Side-chain swaps in a nanobody against a DUF4440 domain-containing protein

The target is a DUF4440 domain-containing protein from Actinomycetota, or possibly one domain of it: MTTAAQNQEIAAIEAVIADAQTLQLDVDGYTGLLDEDVSVINFFGRRVRGRDNLRTIMREAMASPLADVRTTHEVVDVRLVRPDVALVAVVKHVFDEREGADPLHADRGMMTFVLLKEQGRWLISSAQTTPIKAS

The starting binder is a nanobody (VHH) of 121 residues: EVQLVESGGGLVQPGGSLRLSCAASGFTIGARDSAWYRQAPGKGRELVAGIDYDGSTYYADSVKGRFTISRDNAKNTLYLQMNSLRPEDTAVYYCAAMFLHPETSVYLEHWGQGTLVTVSS

The predicted pose of the binder on its target:
């Protein structure tokens, strides 16, 4: 793979991570970035397996006061470990915009994303967060 | 609308038994961390028993061997079986459930209104 081709793939991968931030309140848009068999491990160590299962849980969250919680993604590193496999390190920042919210136990998390390229598209296959303790 | 409604409290003699129920509506209780808390007059609220989303249970030392937490996912209901009741178990008992955000460090707590348990001769 040429350097120009690698840069194009990195840009496409970064666009998926940026779209995950942009679409975080659009459940169908967000889950469209995931492969069918996705594995998501959240800030609490809870694993949700499968795009359909995550869609259901996210719809419940969006129908609750959790709809007022926002996040941003700060990409730290993108590694093409195979032509069709990428590892992305991300710092997720959490902003609790609910009225009267208590201070967060963790307002940041270090994430690893695993993306797989399938039929010309990069999809999120795994996402895992390790909380960064608030000082 | 999310609701937790406790029932089954009442007056009971020392050594007696009660079963508390907590009916959940507006969410699925089996996918949540759930617990019973109690508050005696003039004291803070304390954990009695909990059951995590994966079915793991835990108990306060003061109730181990006497109380059993369980849930019935088909009925969307959490239970607390209380055996060998003592006067110090007298309290308002509250059902609680936690909904963990799938993508952030934020969670919601849902609390019931409470049901009074009085243990006295």

Numbering runs sequentially along each chain and follows no antibody scheme. The site on the target combines hydrophobic residues, including F43, F44, I57, L66 and V69, with the charges of R46, E60 and K92. The binder covers most of it with CDR3 residues 99 to 108. Its CDR1 residues R32 and D33 form salt bridges with target E60 and R46 respectively, and its CDR2 residue Y53 rests against that same arginine.

All structures and binding effects here come from computation, not experiment. Each trial makes its swaps in the baseline, the best design so far, and is judged against it.

Trial 1. The F99→L variant, set against the starting baseline, is predicted to be a stronger binder. In CDR3, leucine keeps the phenylalanine's contacts with target E60, A61 and L66 but gives up I57. Elsewhere, binder Y53 gains a hydrogen bond to the backbone of target R49, while binder L100 and T104 lose some packing. The smaller side chain may sit more easily against this helical surface. L99 is carried forward.

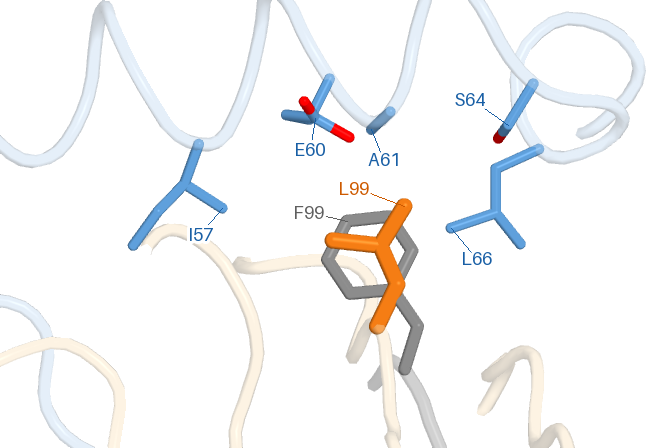
F99→L beside target I57, E60, A61 and L66, with the old side chain gray, the new one orange and target residues blue. Each close-up shows one of several predicted models, with close polar atoms joined by dashes; the discussion ignores those that don't recur across predictions.

Trial 2. D33→E yields a binder expected to grip the target less firmly than the baseline. The CDR1 aspartate forms a salt bridge with target R46, which glutamate only grazes. Hydrogen bonds from binder Y53 to target R49 and from binder H101 to target N42 also disappear. Since the charge is unchanged, the extra length is the likely problem. D33 stays.

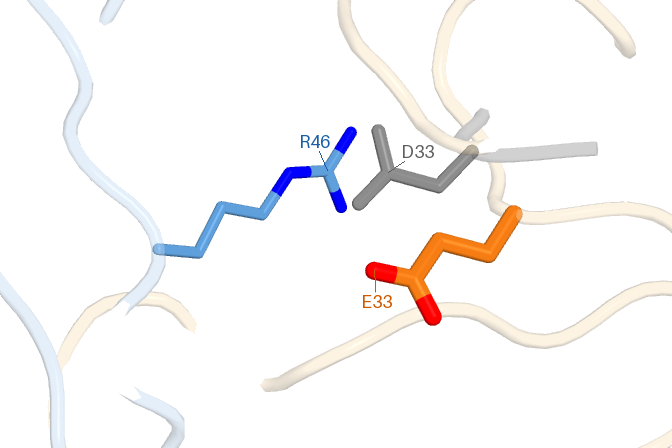
D33→E beside target R46.

Trial 3. For L100→F, predicted affinity is essentially unaltered. This CDR3 leucine lies against target R46, and phenylalanine reaches target F44 as well. The position seems to have room for a ring, but an added contact need not bring an advantage. The baseline keeps L100.

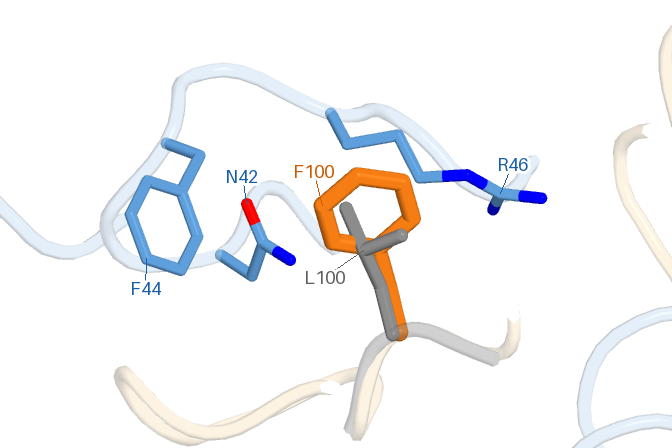
L100→F with target N42, F44 and R46.

Trial 4. The H101→S variant is set against the baseline, and its modelled binding is about the same. Serine loses the histidine's packing against target L66 and V69 but preserves the backbone hydrogen bond to target N42. That bond may matter more than the ring, although new contacts, from binder T28 to target E60 and binder L100 to target F44, could be compensating. H101 remains.

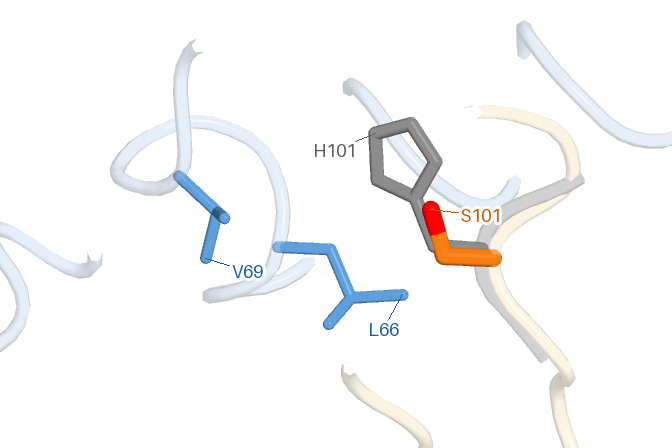
H101→S near target L66 and V69.

Trial 5. With D33→Q and H101→I together, the binder is likely far looser than the baseline. No reliable bound arrangement emerges, so the new contacts cannot be described. Glutamine removes the charge that pairs with target R46, and isoleucine puts a branched side chain beside the backbone that bonds to target N42. Either or both could be responsible, and neither is kept.

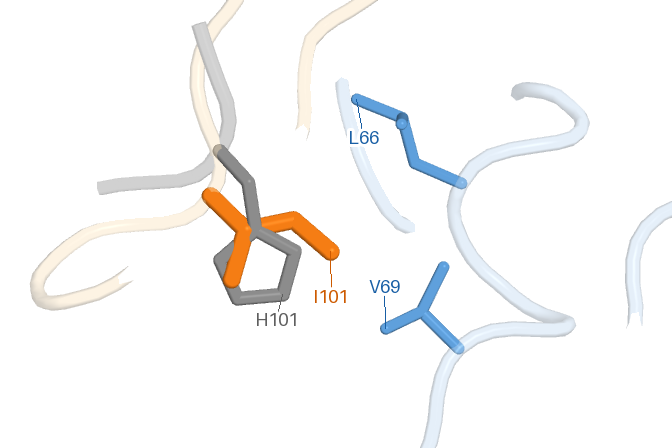
H101→I with target L66 and V69.

Trial 6. The T104→D variant is predicted to be roughly equivalent to the baseline. This CDR3 position trades packing against target V94 for a salt bridge with target K92. Nearby, binder H101 loses its packing, while binder P102 gains contact with target M58. Gains and losses plausibly cancel, and T104 stays.

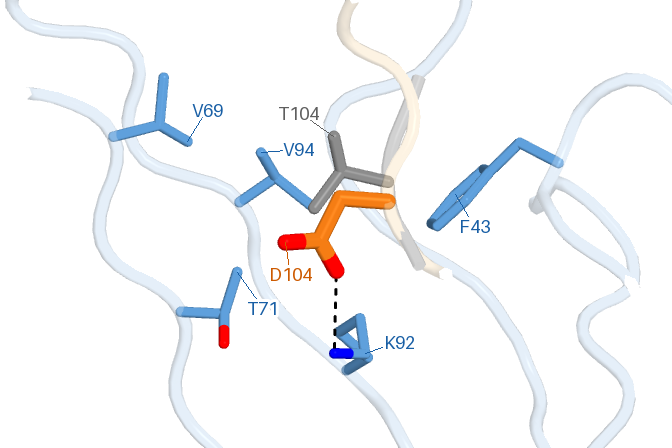
T104→D among target V69, T71, K92 and V94.

Trial 7. H101→Q yields a binder computed to hold the target less firmly than the baseline. Glutamine leaves target L66 and V69 for A61 and M62, and the backbone hydrogen bond to target N42 is lost. Serine causes the same changes elsewhere in the interface yet keeps that bond, which points to its loss as the cost here. The swap is dropped.

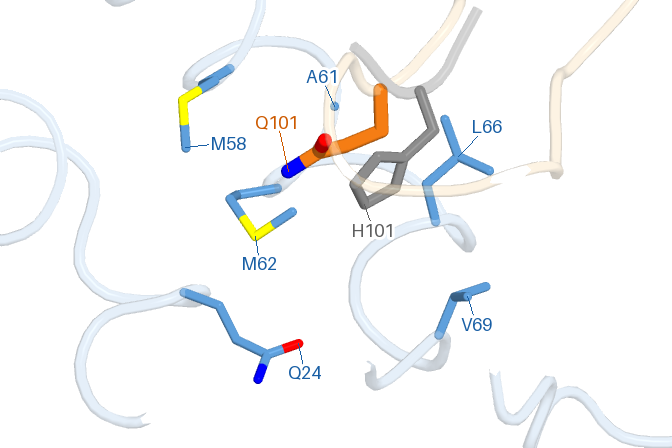
H101→Q among target A61, M62, L66 and V69.

Trial 8. For P102→V with Y107→K, predicted affinity is compromised. Valine keeps the proline's contact with target L54 but exchanges I57 for M58, while lysine lies against target F44 as tyrosine does. CDR3 may miss the proline's rigidity, the tyrosine's aromatic face, or both; a paired trial cannot separate them. Neither swap is adopted.

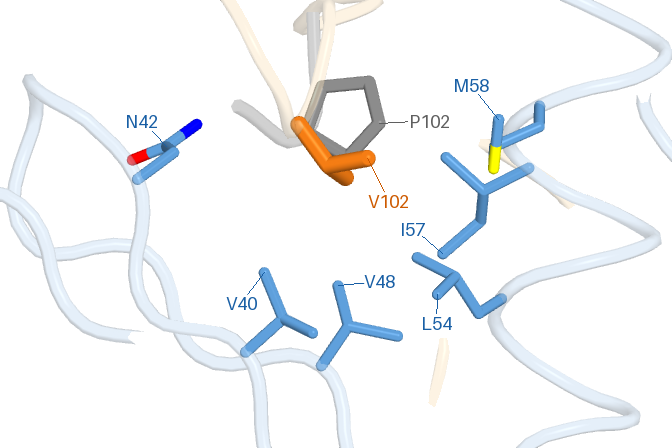
P102→V near target L54, I57 and M58.

Trial 9. The L99→W variant is compared with the baseline, and its modelled binding is far inferior. Tryptophan touches target I57, A61 and L66 but loses E60. That modest change in contacts hardly explains so large a drop. Still, leucine outranks both phenylalanine and tryptophan, suggesting that bulky rings fit this spot poorly. L99 stays.

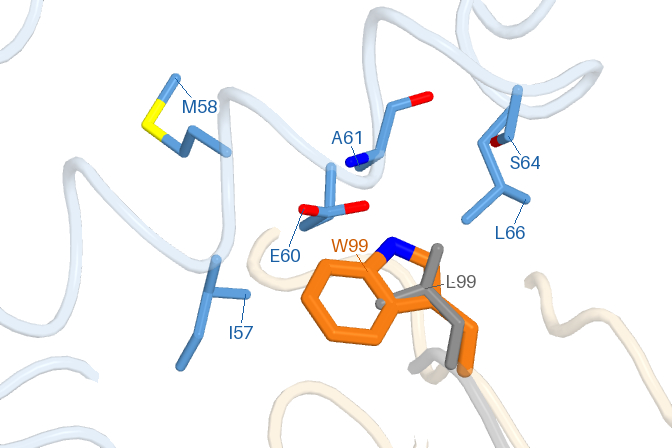
L99→W against target I57, E60, A61 and L66.

Trial 10. With T104→S and Y107→P, binding is expected to be much looser than the baseline's. Serine loses target V94 and only brushes other residues, while proline still meets target F44. Binder H101 and P102 lose some packing, and binder S105 loses its hydrogen bond to the target backbone. A lost methyl group and a newly constrained backbone may together reshape CDR3, but neither swap can be singled out. Both are discarded.

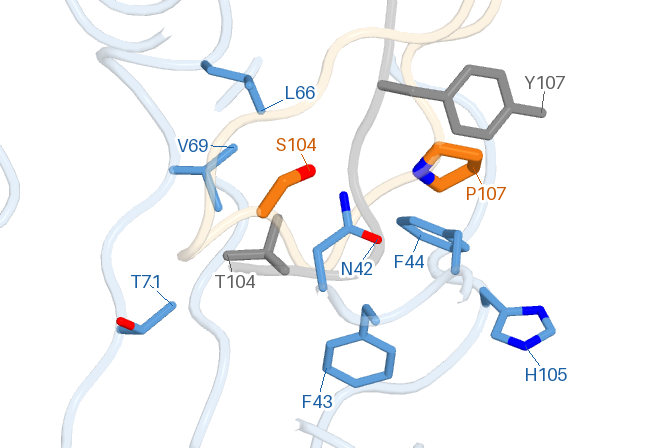
T104→S and Y107→P with target N42, F43, F44 and L66.

Trial 11. The variant with S105→N and V106→A is a stronger predicted binder than the baseline. Asparagine keeps contact with target F43, adds F44, and hydrogen-bonds to target D107 in place of serine's bond to the backbone of target A106. The binder's new alanine retains target V69 but releases L66, and the backbone of binder Y107 gains a bond to target R98. The longer amide may reach a better partner while its smaller neighbour lets the loop settle, though the credit belongs to the pair. Both are carried forward.

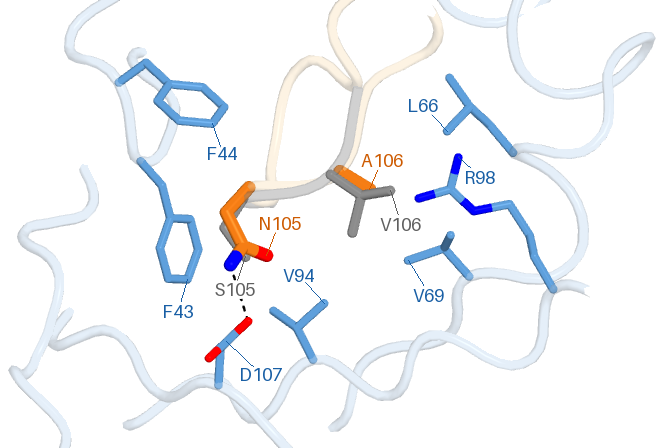
S105→N and V106→A with target F43, F44, V69, R98 and D107.

Trial 12. Y53→I yields a binder predicted to grip less firmly than the baseline. The CDR2 tyrosine lies across target R46, V48, N53 and I57 and hydrogen-bonds to the backbone of target R47 and R49. Isoleucine, shorter and without a hydroxyl, makes only glancing contact with R46. The site appears to reward a long ring with a polar tip, and Y53 stays.

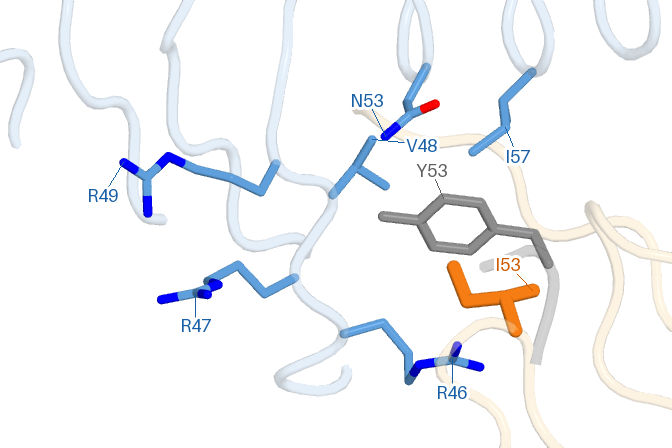
Y53→I beside target R46, R47, V48, R49, N53 and I57.

Trial 13. For D54→G, computed affinity is reduced. Neither residue makes lasting contact with the target, but neighbouring binder Y53 loses its packing against target V48 and its bond to target R49. Glycine probably loosens the CDR2 turn that positions the tyrosine, which would let this residue matter indirectly. D54 is retained.

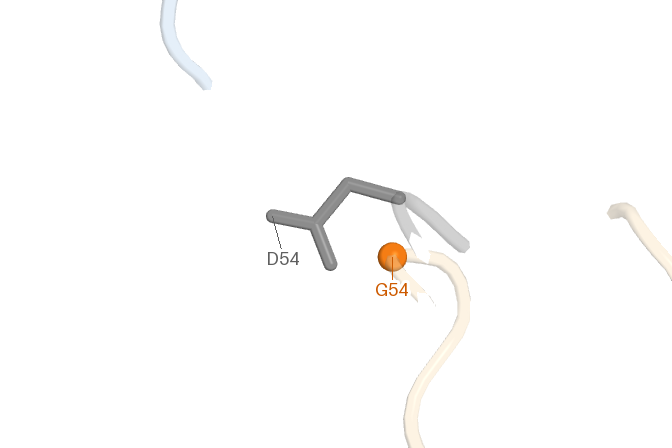
D54→G, with no target residue close enough to be drawn.

Trial 14. The E103→M variant is set against the baseline, and its predicted binding is practically indistinguishable. Methionine gives up the CDR3 glutamate's salt bridge with target K92, hydrogen bond to target Y30 and contact with target V40. It still lies against Y30, keeps the backbone bond to K92 and adds target M58. Hydrophobic packing may offset the lost polar interactions. E103 stays.

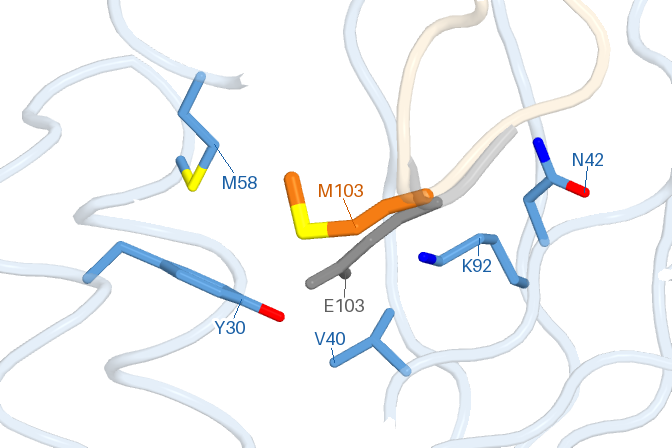
E103→M among target Y30, V40, M58 and K92.

Trial 15. With A106→P, the binder is likely far looser than the baseline. Alanine touches target V69, whereas proline finds no stable partner. Packing also thins along CDR3, at binder H101, P102 and N105. Proline restricts backbone angles and lacks an amide hydrogen, so it may force the loop out of its preferred shape. The alanine is kept.

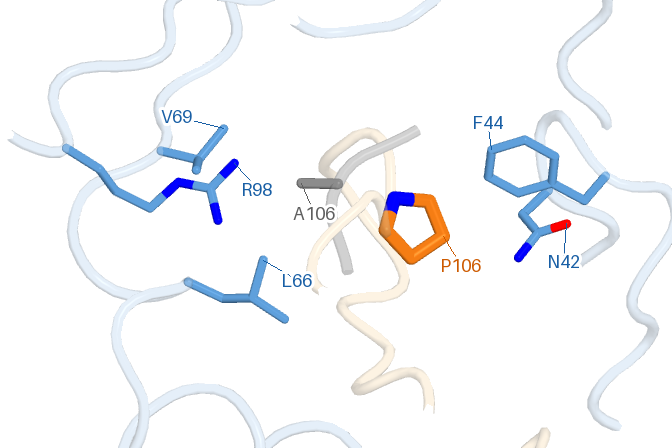
A106→P near target F44, L66, V69 and R98.

Trial 16. The R32→Y variant, set against the baseline, is modelled as a stronger binder. In CDR1, the salt bridge with target E60 gives way to tyrosine packing against the same residue, while binder H101 loses target L66. The backbone of binder T28 gains a hydrogen bond to E60, although that bond also appears in trials 4, 7 and 10 without a net benefit. An exposed salt bridge is often worth little because water competes for both charges, so a ring may serve better here. Y32 is carried forward.

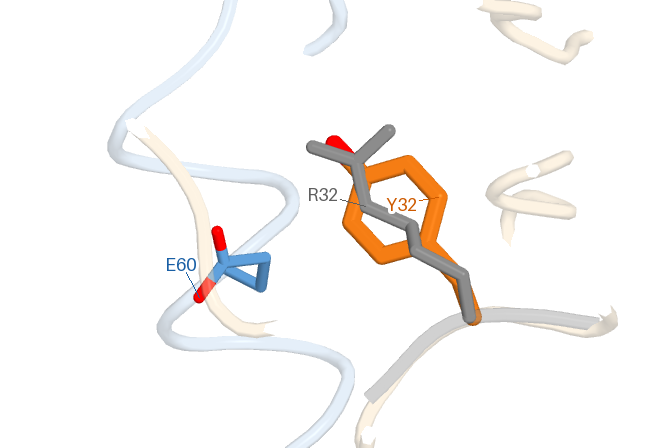
R32→Y beside target E60.

Trial 17. E103→D yields a binder expected to grip about as firmly as the baseline. Aspartate keeps the hydrogen bond to target Y30 and the salt bridge with target K92, but loses the glutamate's packing and backbone bond. Binder T104 gains a backbone bond to target F43, while binder P102 loses target I57. Taken with the methionine result, this suggests a tolerant position. E103 remains.

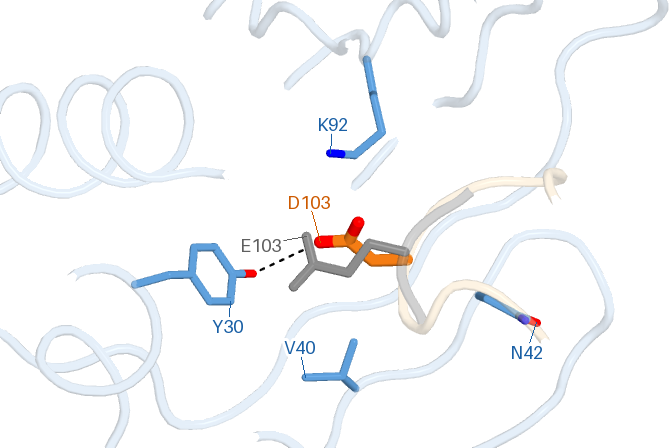
E103→D among target Y30, V40, N42 and K92.

The best design overall carries R32→Y, F99→L, S105→N and V106→A. It is predicted to bind far better than the start, with a confidently modelled interface, and its sequence is: EVQLVESGGGLVQPGGSLRLSCAASGFTIGAYDSAWYRQAPGKGRELVAGIDYDGSTYYADSVKGRFTISRDNAKNTLYLQMNSLRPEDTAVYYCAAMLLHPETNAYLEHWGQGTLVTVSS

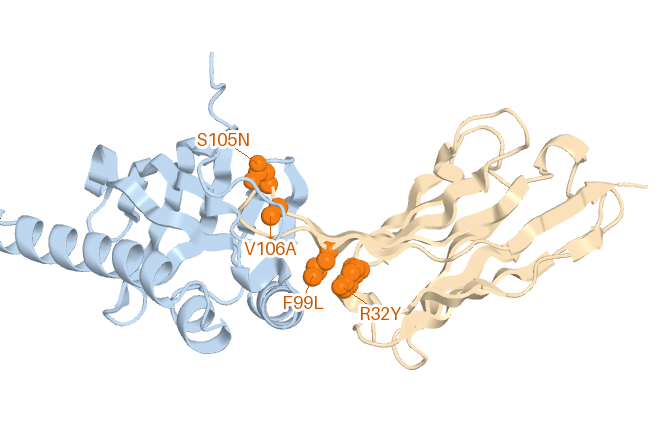
The whole final complex, with the target pale blue, the binder pale orange and the side chains that differ from the start as orange spheres.

Against this target, the predictions favor a binder whose CDR3 carries most of the interface. They prefer leucine to an aromatic ring at binder position 99, facing target A61 and L66. They also favor asparagine at 105 paired with alanine at 106, the former reaching target F43, F44 and D107 and the latter target V69. Binder position 101 accepts histidine or serine, both of which preserve the backbone bond to target N42. There is also latitude at binder position 100 for leucine or phenylalanine, at 103 for either acid or methionine, and at 104 for threonine or aspartate.

In the other loops, the predictions favor tyrosine at 32 against target E60, the short acid aspartate at 33 for target R46, and tyrosine at 53 along the target strand from R46 to R49, apparently supported by binder D54. In the binder, they disfavor a longer acid at 33, isoleucine at 53, glycine at 54, glutamine at 101 and especially tryptophan at 99 or proline at 106. Binder P102 and Y107 are changed only in paired swaps, which rank lower, so keeping them is the cautious choice.